# Mutational analysis of a nanobody against a glutaredoxin domain-containing protein

The surface covered by the nanobody comprises a helix, the loop that follows it and a neighboring pair of strands, where exposed hydrophobic side chains lie among charged ones. It belongs to a glutaredoxin domain-containing protein from Actinomycetota, of which the sequence below may be a single domain. All structures and outcomes described here are predictions of a structural model, plausible but unverified by experiment.

Target sequence: MSEVIFYGADWCSDCRRSKAQLNELGVKYELRDVEKEPEFAIQSELVAGRKNIPVILFEDGKFLVEPSNIQLADALRERGLIA

Starting nanobody sequence: QVQLQESGGGLVQAGGSLRLSCAASERTFIINTAGWFRQGPGKEREFAAAISASGDRTYYADSVKGRFTISRDNDKNTVYLQMNSLKPDDTAVYYCAAAVFDTSLGDTPDGYSFYWGQGTQVTVSS

A model of the two together, with the target as the first chain:
């Protein structure tokens, strides 16, 4: 299982913002594009309980939905994925 | 610590039926959105079915549509997969996966997590 799974779509501005943050921080993640694969849209809703994206799922089962940059950074730091 | 526990797997003849159940280990853990995934021999894990928290939306993989029915009993905090007209190709380990809400933490982001069960083997003989 990847340490970070990212459910999102290119049209979604929050998805682009959070992907850019992960890339800038050098955090590896598995991208699951919900438009290219309908099953990923179902998985995203299964994880988050709602259709909003992005959904960012960590190995410990915790997840974020449409997080701010501060929220994402805090979650990454808490898990030792950034300093 | 949350565990999702599958039951109901086993050996069945082709054309037969099985009903899988999925329940949480602790009564403070409420199953929200839930689904079933399966992994056949030499194959990647694949989606089979999913159900919304209220049960008003269900989703099925094309390979099981019309033969499998996902349902839930929220009074029992349990999710089911009714599998009819089973074929040898349905042989797989079946995993429950669900968003789980921990009522001891209240309705906060920290109270929600996504978990997998340990899996239950389903074997369909010809």
């Amino acid at each position: 299982m990847s340490e970070v799974i990212f459910y999102g779509a290119d049209w979604c501005s929050d998805c682009r913002r959070s992907k850019a943050q992960l890339n800038e921080l050098g955090v590896k993640y598995e991208l699951r594009d919900v438009e290219k694969e309908p099953e990923f849209a179902i998985q995203s809703e299964l994880v988050a309980g709602r259709k909003n994206i992005p959904v960012i799922l960590f190995e410990d089962g915790k997840f974020l939905v449409e997080p701010s940059n501060i929220q994402l950074a805090d979650a990454l730091r808490e898990r030792g994925l950034i300093a | 610590q949350v565990q999702l526990q599958e039951s109901g797997g086993g050996l069945v003849q082709a054309g037969g039926s099985l009903r899988l159940s999925c329940a949480a280990s602790e009564r403070t853990f409420i199953i929200n959105t839930a689904g079933w995934f399966r992994q056949g021999p030499g194959k990647e894990r694949e989606f089979a079915a999913a159900i919304s928290a209220s049960g008003d939306r269900t989703y099925y993989a094309d390979s099981v549509k019309g033969r499998f029915t996902i349902s839930r009993d929220n009074d029992k905090n349990t999710v089911y997969l009714q599998m009819n007209s089973l074929k040898p190709d349905d042989t797989a380990v079946y995993y429950c996966a669900a968003a789980v809400f921990d009522t001891s933490l209240g309705d906060t982001p920290d109270g929600y997590s996504f978990y997998w069960g340990q899996g239950t083997q389903v074997t369909v003989s010809s």

Numbering is sequential along each chain and follows no antibody scheme. Initially, the nanobody's T33 (CDR1), F37 and F47 (framework), and R57 and Y59 (CDR2) cover the target helix, from E39 to L46. CDR3 residues D110 and Y112 to F114 meet the target strand from G61 to F63, with F114 also reaching the helix. Each step mutates the reference, meaning the best design so far, and is compared with it.

## 1. R57K + Y112R

In CDR2, R57 forms a salt bridge with target E45 and lies near the like-charged K51; in CDR3, Y112 packs against target F63. The model predicts impaired binding, and the starting design remains the reference. K57 lacks the salt bridge, while R112 retains F63 but approaches target R50. The lost ion pair, the added repulsion or both may be responsible.

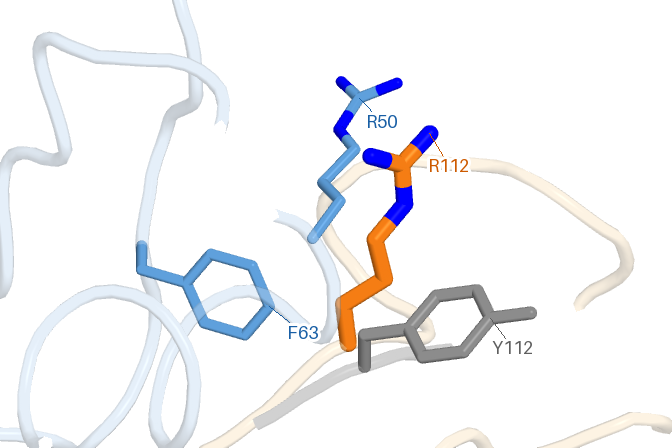
Y112R beside target R50 and F63, with the old side chain gray, the new one orange and target residues blue. Dashes in these pictures mark polar contacts in a single prediction; only those that persist from model to model count as bonds in the text.

## 2. T33S + Y59F

T33 hydrogen-bonds to the backbone of target L46 and rests against L46 and G49. Y59 lies on target I42 and E45 and hydrogen-bonds to the latter. The predicted effect on binding is unfavorable, so neither mutation is kept. The model cannot place this variant reliably. Phenylalanine lacks the hydroxyl needed for the E45 bond, a plausible cause that cannot be separated from T33S.

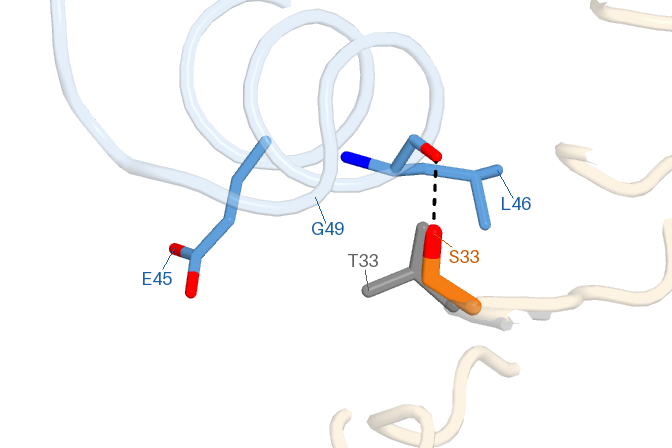
T33S near target E45, L46 and G49.

## 3. T103P + P109D

Neither T103 nor P109, both in CDR3, makes persistent contact with the target. Once the mutations are introduced, the modelled interaction strengthens, and the variant becomes the reference. D109 forms a salt bridge with target R50, whereas P103 stays clear of the interface. The ion pair is the likelier explanation, although moving a proline may also alter the loop's shape.

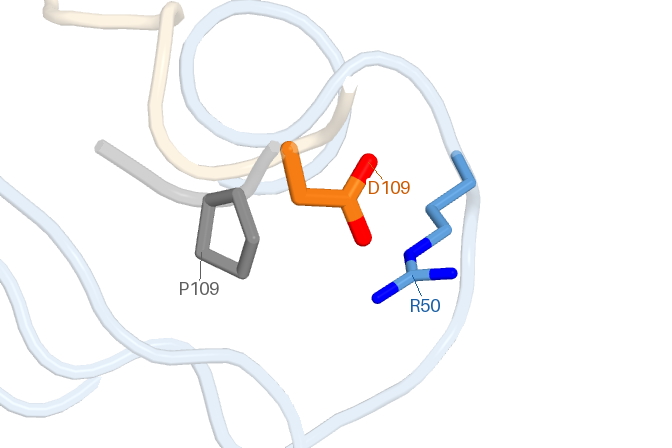
P109D with target R50.

## 4. Y112F + S113N

Y112 packs against target F63 and bonds to K62 through its backbone, and S113 also hydrogen-bonds to K62. This pair seems to hurt predicted binding severely and is discarded. F112 retains F63 and N113 leans on G61 and K62, but both hydrogen bonds vanish, as does the salt bridge from D109. Although nanobody F37 gains contact with target Q43, that apparently cannot offset a loosened CDR3.

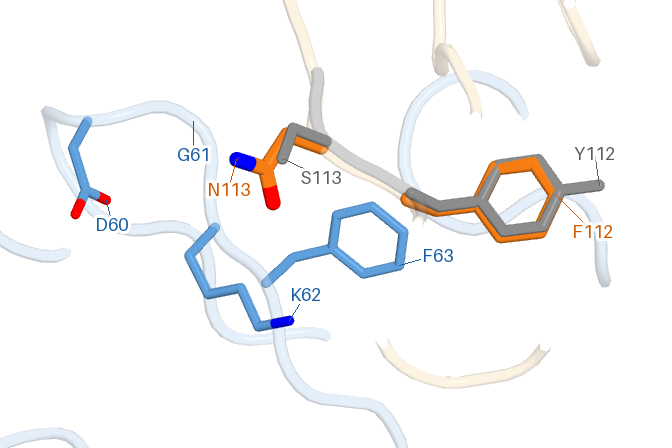
Y112F + S113N beside target D60, G61, K62 and F63.

## 5. T33S + Y112R

T33 still contacts target L46 and G49, and Y112 still contacts K62 and F63. On evaluation, the predicted effect on binding is favorable, and both mutations enter the reference. S33 preserves the L46 contacts while giving up G49. R112 keeps those of the tyrosine and adds a hydrogen bond to the target's A48 backbone, and D109 now packs against F63.

Each mutation fared worse earlier, with a different partner and before D109 was present. That carboxylate may now temper the repulsion between R112 and target R50.

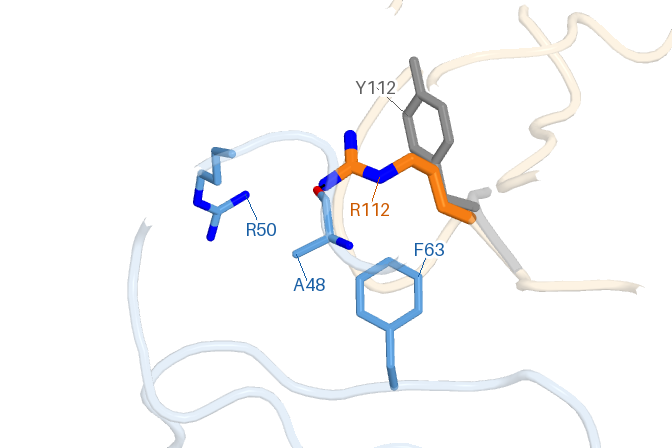
Y112R among target A48, R50 and F63.

## 6. S33D + R112G

S33 bonds to the backbone of target L46, while R112 contacts target A48, K62 and F63. The model predicts greatly impaired binding, and the reference stands. No dependable complex emerges. Aspartate would probably face a backbone carbonyl to which it cannot donate a hydrogen bond, and glycine leaves no side chain to cover F63; either could suffice.

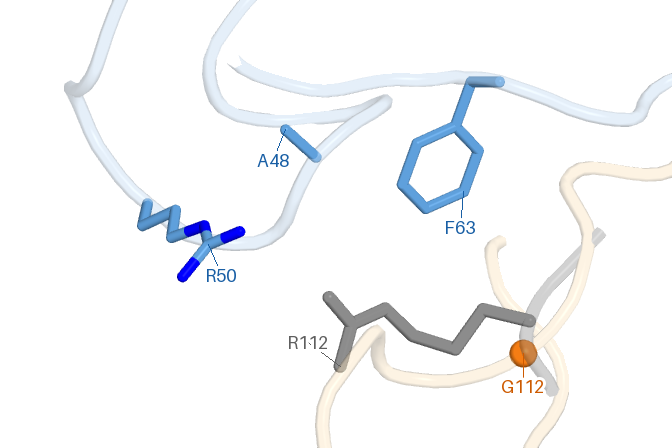
R112G with target A48, R50 and F63.

## 7. A34Y + S113W

A34, in CDR1, only grazes target L46, and S113 hydrogen-bonds to target K62. The computed effect on binding is strongly unfavorable, and the pair is dropped. The variant has no well-defined binding mode. Both mutations put large rings in place of small side chains, which suggests crowding at one or both sites.

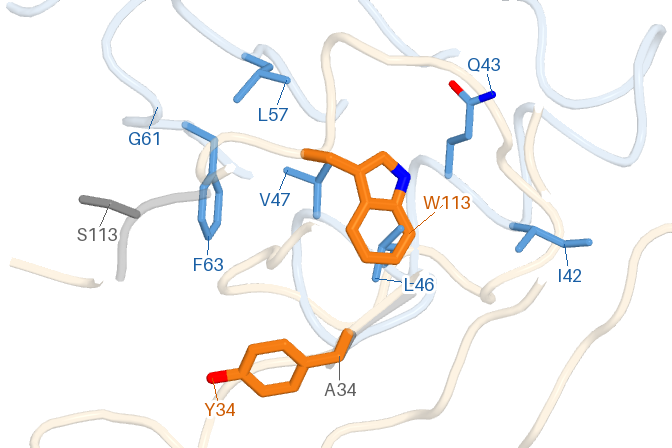
A34Y + S113W, superimposed on the reference pose, near target I42, L46, V47, G61 and F63.

## 8. Y59S + R112M

Y59 spans target I42 and E45, and R112 links target A48 with K62 and F63. With these mutations in place, the predicted interaction weakens, leaving the reference unchanged. S59 touches only I42 and M112 only F63, from which D109 withdraws. Some hydrophobic contact thus survives at both positions, but their hydrogen bonds are lost, which probably accounts for the decline.

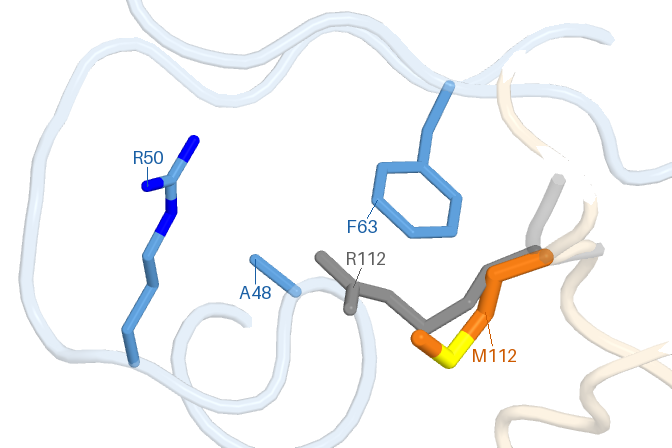
R112M beside target A48, R50 and F63.

## 9. S113Y + F114G

Next to the bond between S113 and target K62, F114 nestles among target L46, V47 and L57 and makes a main-chain hydrogen bond with G61. The pair appears to damage predicted binding badly and is not retained. The model finds no convincing placement. Glycine would leave the hydrophobic patch uncovered, and tyrosine at 113 may add a steric penalty.

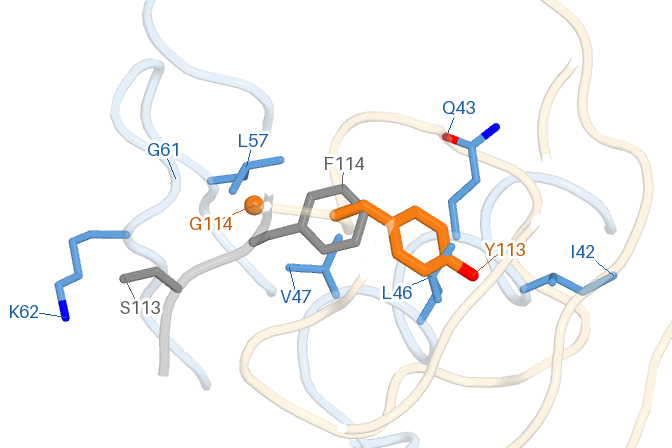
S113Y + F114G, superimposed on the reference pose, near target L46, V47, L57, G61 and K62.

## 10. S33K + S113M

The two serines make short-range hydrogen bonds, S33 to the target's L46 backbone and S113 to target K62. The assessment of predicted binding is strongly unfavorable, so both serines stay. The position of the nanobody becomes uncertain, perhaps because long side chains cannot fit where a small hydroxyl group meets the target.

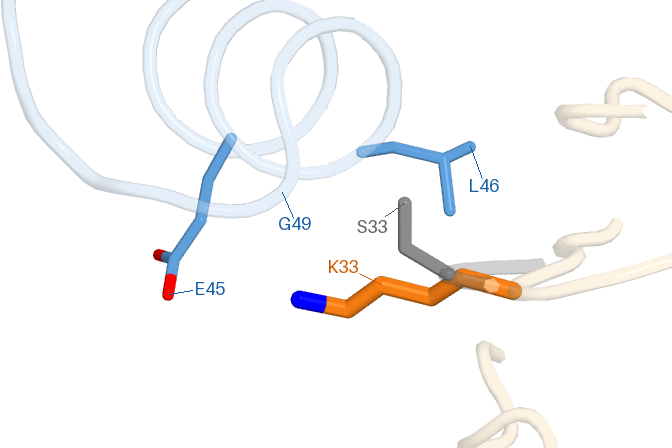
S33K near target E45, L46 and G49.

## 11. S33T + D109P

These mutations restore two starting residues, replacing S33, on target L46, and D109, which pairs with target R50 and lies against F63 and V65. Modelled binding is greatly impaired, and the reference is retained. T33 reproduces the serine's contacts, but P109 makes no lasting contact and the backbone bond from nanobody D110 to target K62 disappears. This points to position 109 as the main cause, without isolating it.

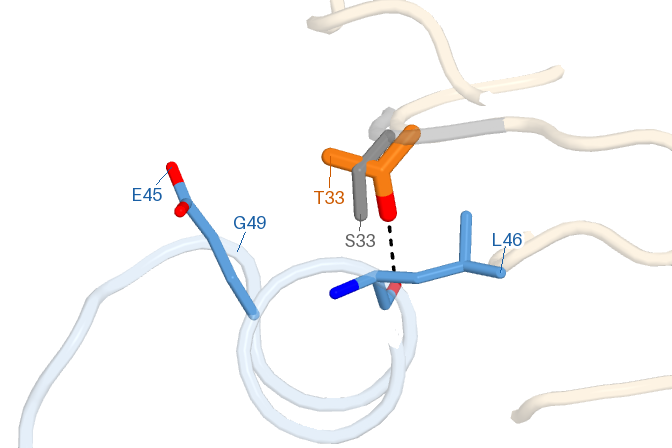
S33T near target E45, L46 and G49.

## 12. A99Q

A99, in CDR3, makes only glancing contact with target L46 and V47. The predicted effect on binding is favorable, and Q99 joins the reference. Glutamine hydrogen-bonds to the backbone of target V47 and A48 and packs against F63, while R112 gives up its own A48 bond and its proximity to R50. The gain belongs to this single mutation, whose amide appears well suited to the exposed backbone at the end of the helix.

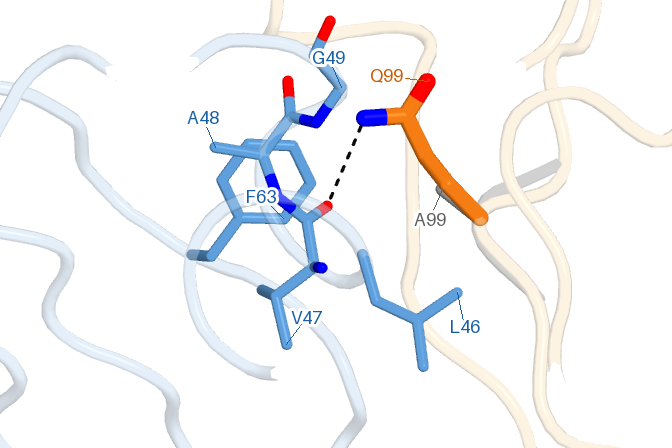
A99Q among target L46, V47, A48, G49 and F63.

## 13. G111A

G111, in CDR3, just brushes target K62. Once alanine is introduced, the predicted interaction persists essentially unaltered, and the reference keeps its glycine. A111 has no consistent target contact, so the added methyl group seems to be tolerated without contributing.

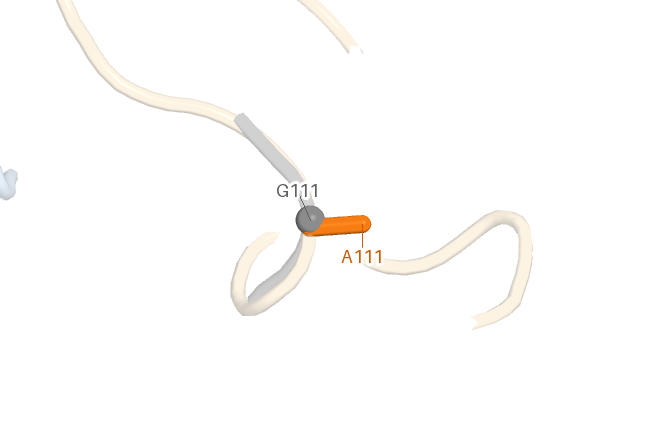
G111A, with no target residue close enough to be drawn.

## 14. N32L + F101L

Neither N32 in CDR1 nor F101 in CDR3 regularly touches the target. The pair seems neutral for predicted binding and is not adopted. Both leucines likewise remain outside the interface, presumably leaving their hydrophobic surfaces nothing on the target to cover.

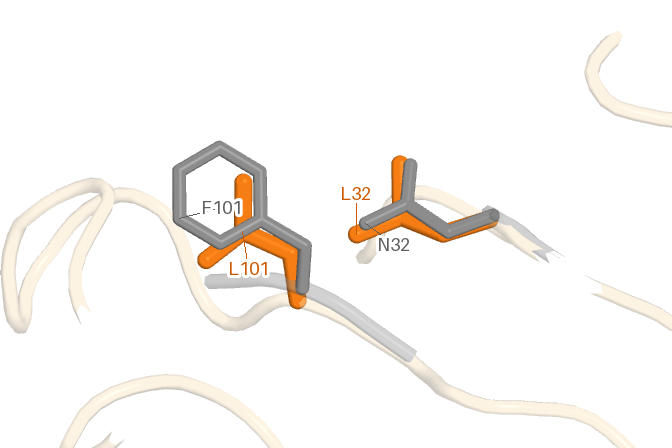
N32L + F101L, with no target residue near enough to be shown.

## 15. G35T

G35, in CDR1, has only marginal contact with target L46. Evaluated alone, the mutation is predicted to be strongly unfavorable for binding, and glycine is retained. No reliable arrangement of the complex is found. A branched side chain probably takes space that L46 needs, or disturbs the nanobody locally, so a residue with little contact can still be constrained.

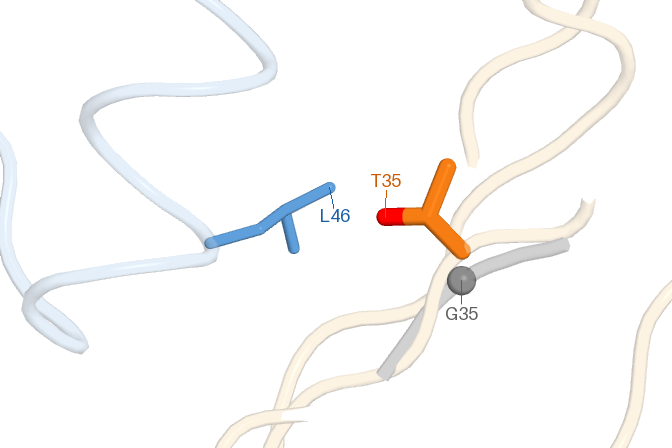
G35T next to target L46.

## 16. Q99E + D109G

Q99 bonds to the backbone of target V47 and A48, D109 pairs with target R50, and both pack against F63. The model indicates impaired binding, so the reference is unchanged. E99 keeps F63 but bonds to the G49 backbone instead, G109 loses its contacts, and R112 loses its backbone bond to target K62. Glutamate's inability to donate hydrogen bonds and the missing salt bridge may both contribute.

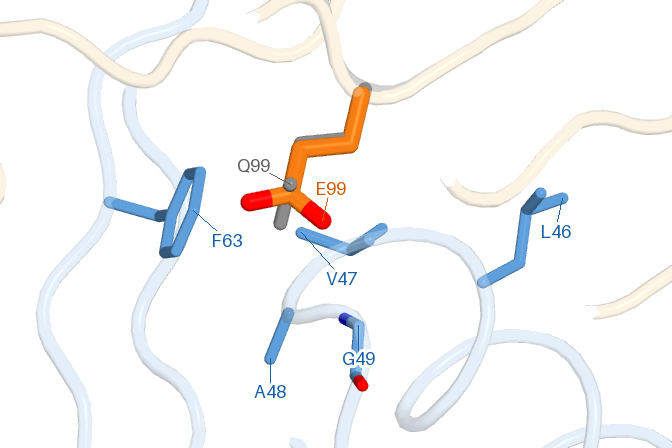
Q99E among target L46, V47, A48, G49 and F63.

## 17. S113D

S113 hydrogen-bonds to target K62, a positively charged residue. The computed effect of aspartate on binding is unfavorable, and serine stays. D113 does form a salt bridge with K62 and packs against it, but the neighboring R112 loses its backbone bond to the same residue. An exposed ion pair apparently does not compensate for disturbing the fit of CDR3 along the strand.

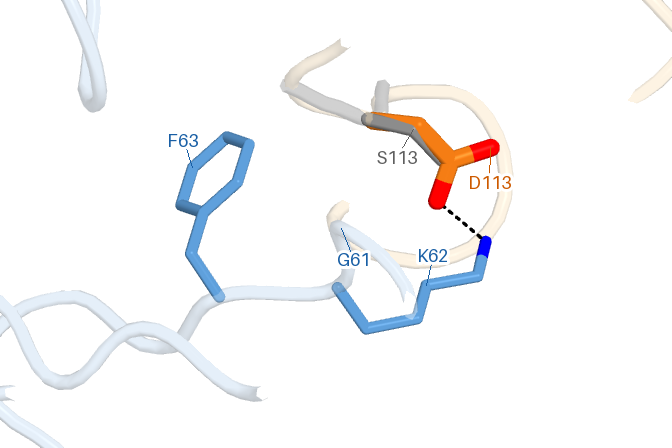
S113D beside target G61, K62 and F63.

## 18. Y59N + D109E

Y59 contacts target I42 and E45, while D109 contacts target R50 and F63. After both substitutions the modelled interaction weakens, and neither is carried forward. N59 retains only I42, and E109 has no stable partner despite conserving the charge. Side-chain length may matter at both sites, with asparagine too short for E45 and glutamate poorly positioned for R50.

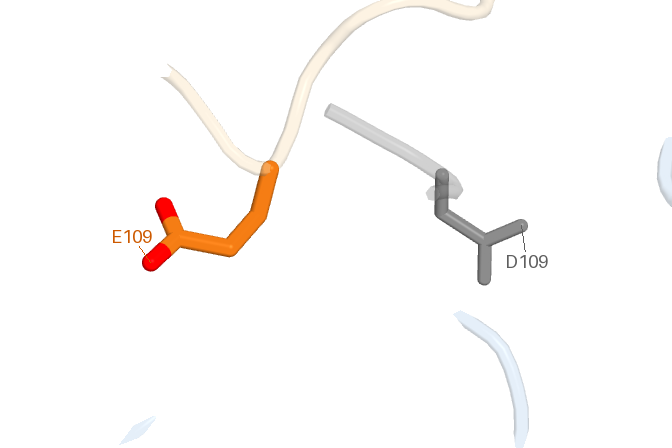
D109E, with the previous nanobody superimposed on the new pose and no target residue close enough to be drawn.

## 19. R57K + F114Y

Nanobody R57 pairs with target E45, and F114 sits among target L46, V47 and L57. The combination seems to hurt predicted binding severely, and the reference stands. The model gives no trustworthy pose. Lysine lacked the E45 salt bridge in step 1, and tyrosine would push a hydroxyl into a nonpolar site, so both mutations are suspect.

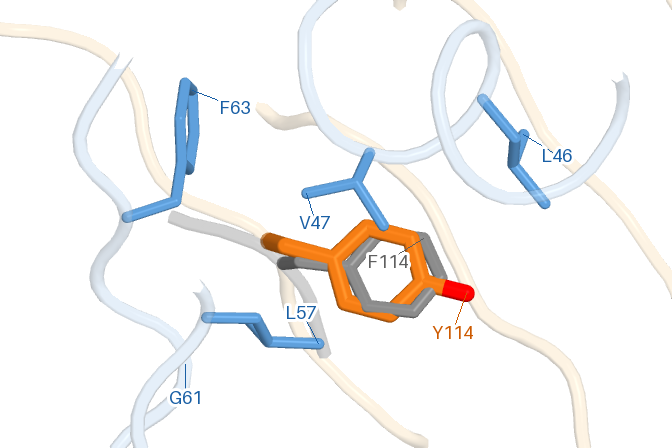
F114Y near target L46, V47, L57, G61 and F63.

## What the target asks of a binder

The best design is that of step 12, carrying T33S + A99Q + T103P + P109D + Y112R. Its interface is modelled with confidence, and it is predicted to bind far better than the starting nanobody.

Final nanobody sequence: QVQLQESGGGLVQAGGSLRLSCAASERTFIINSAGWFRQGPGKEREFAAAISASGDRTYYADSVKGRFTISRDNDKNTVYLQMNSLKPDDTAVYYCAAQVFDPSLGDTDDGRSFYWGQGTQVTVSS

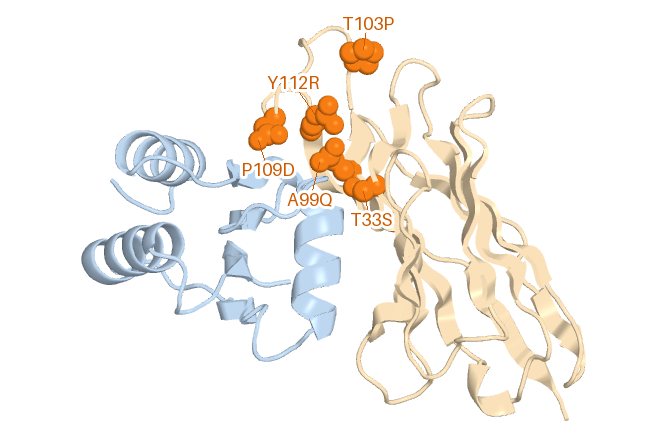
The final complex, with the target pale blue, the nanobody pale orange and side chains that differ from the start as orange spheres.

Along the helix, the predictions favor aromatic cover: nanobody F114 on target L46, V47 and nearby L57, and Y59 on target I42 and E45. Framework F37 and F47 extend this cover but were never varied. Target E45 appears best served by the hydroxyl of Y59 together with arginine at nanobody position 57.

Around the end of the helix, the predictions favor a small hydroxyl-bearing residue at nanobody position 33 and glutamine at 99, both bonding to target backbone, with aspartate at 109 facing target R50. Along the strand, they favor serine at 113 and preserved backbone bonds from nanobody residues 110, 112 and 114. Arginine at 112 suits target F63, at least alongside S33 and D109.

The predictions disfavor bulk at nanobody positions 33 to 35 and 113, removal of the side chains at 112 or 114, and loss of the hydrogen bond from 59. Similar chemistry is no guarantee, since variants containing R57K, D109E or F114Y all fare worse. Much of this evidence comes from paired mutations, and only A99Q, G111A, G35T and S113D were examined alone. The substitutions tried at 32, 101 and 111 make little predicted difference.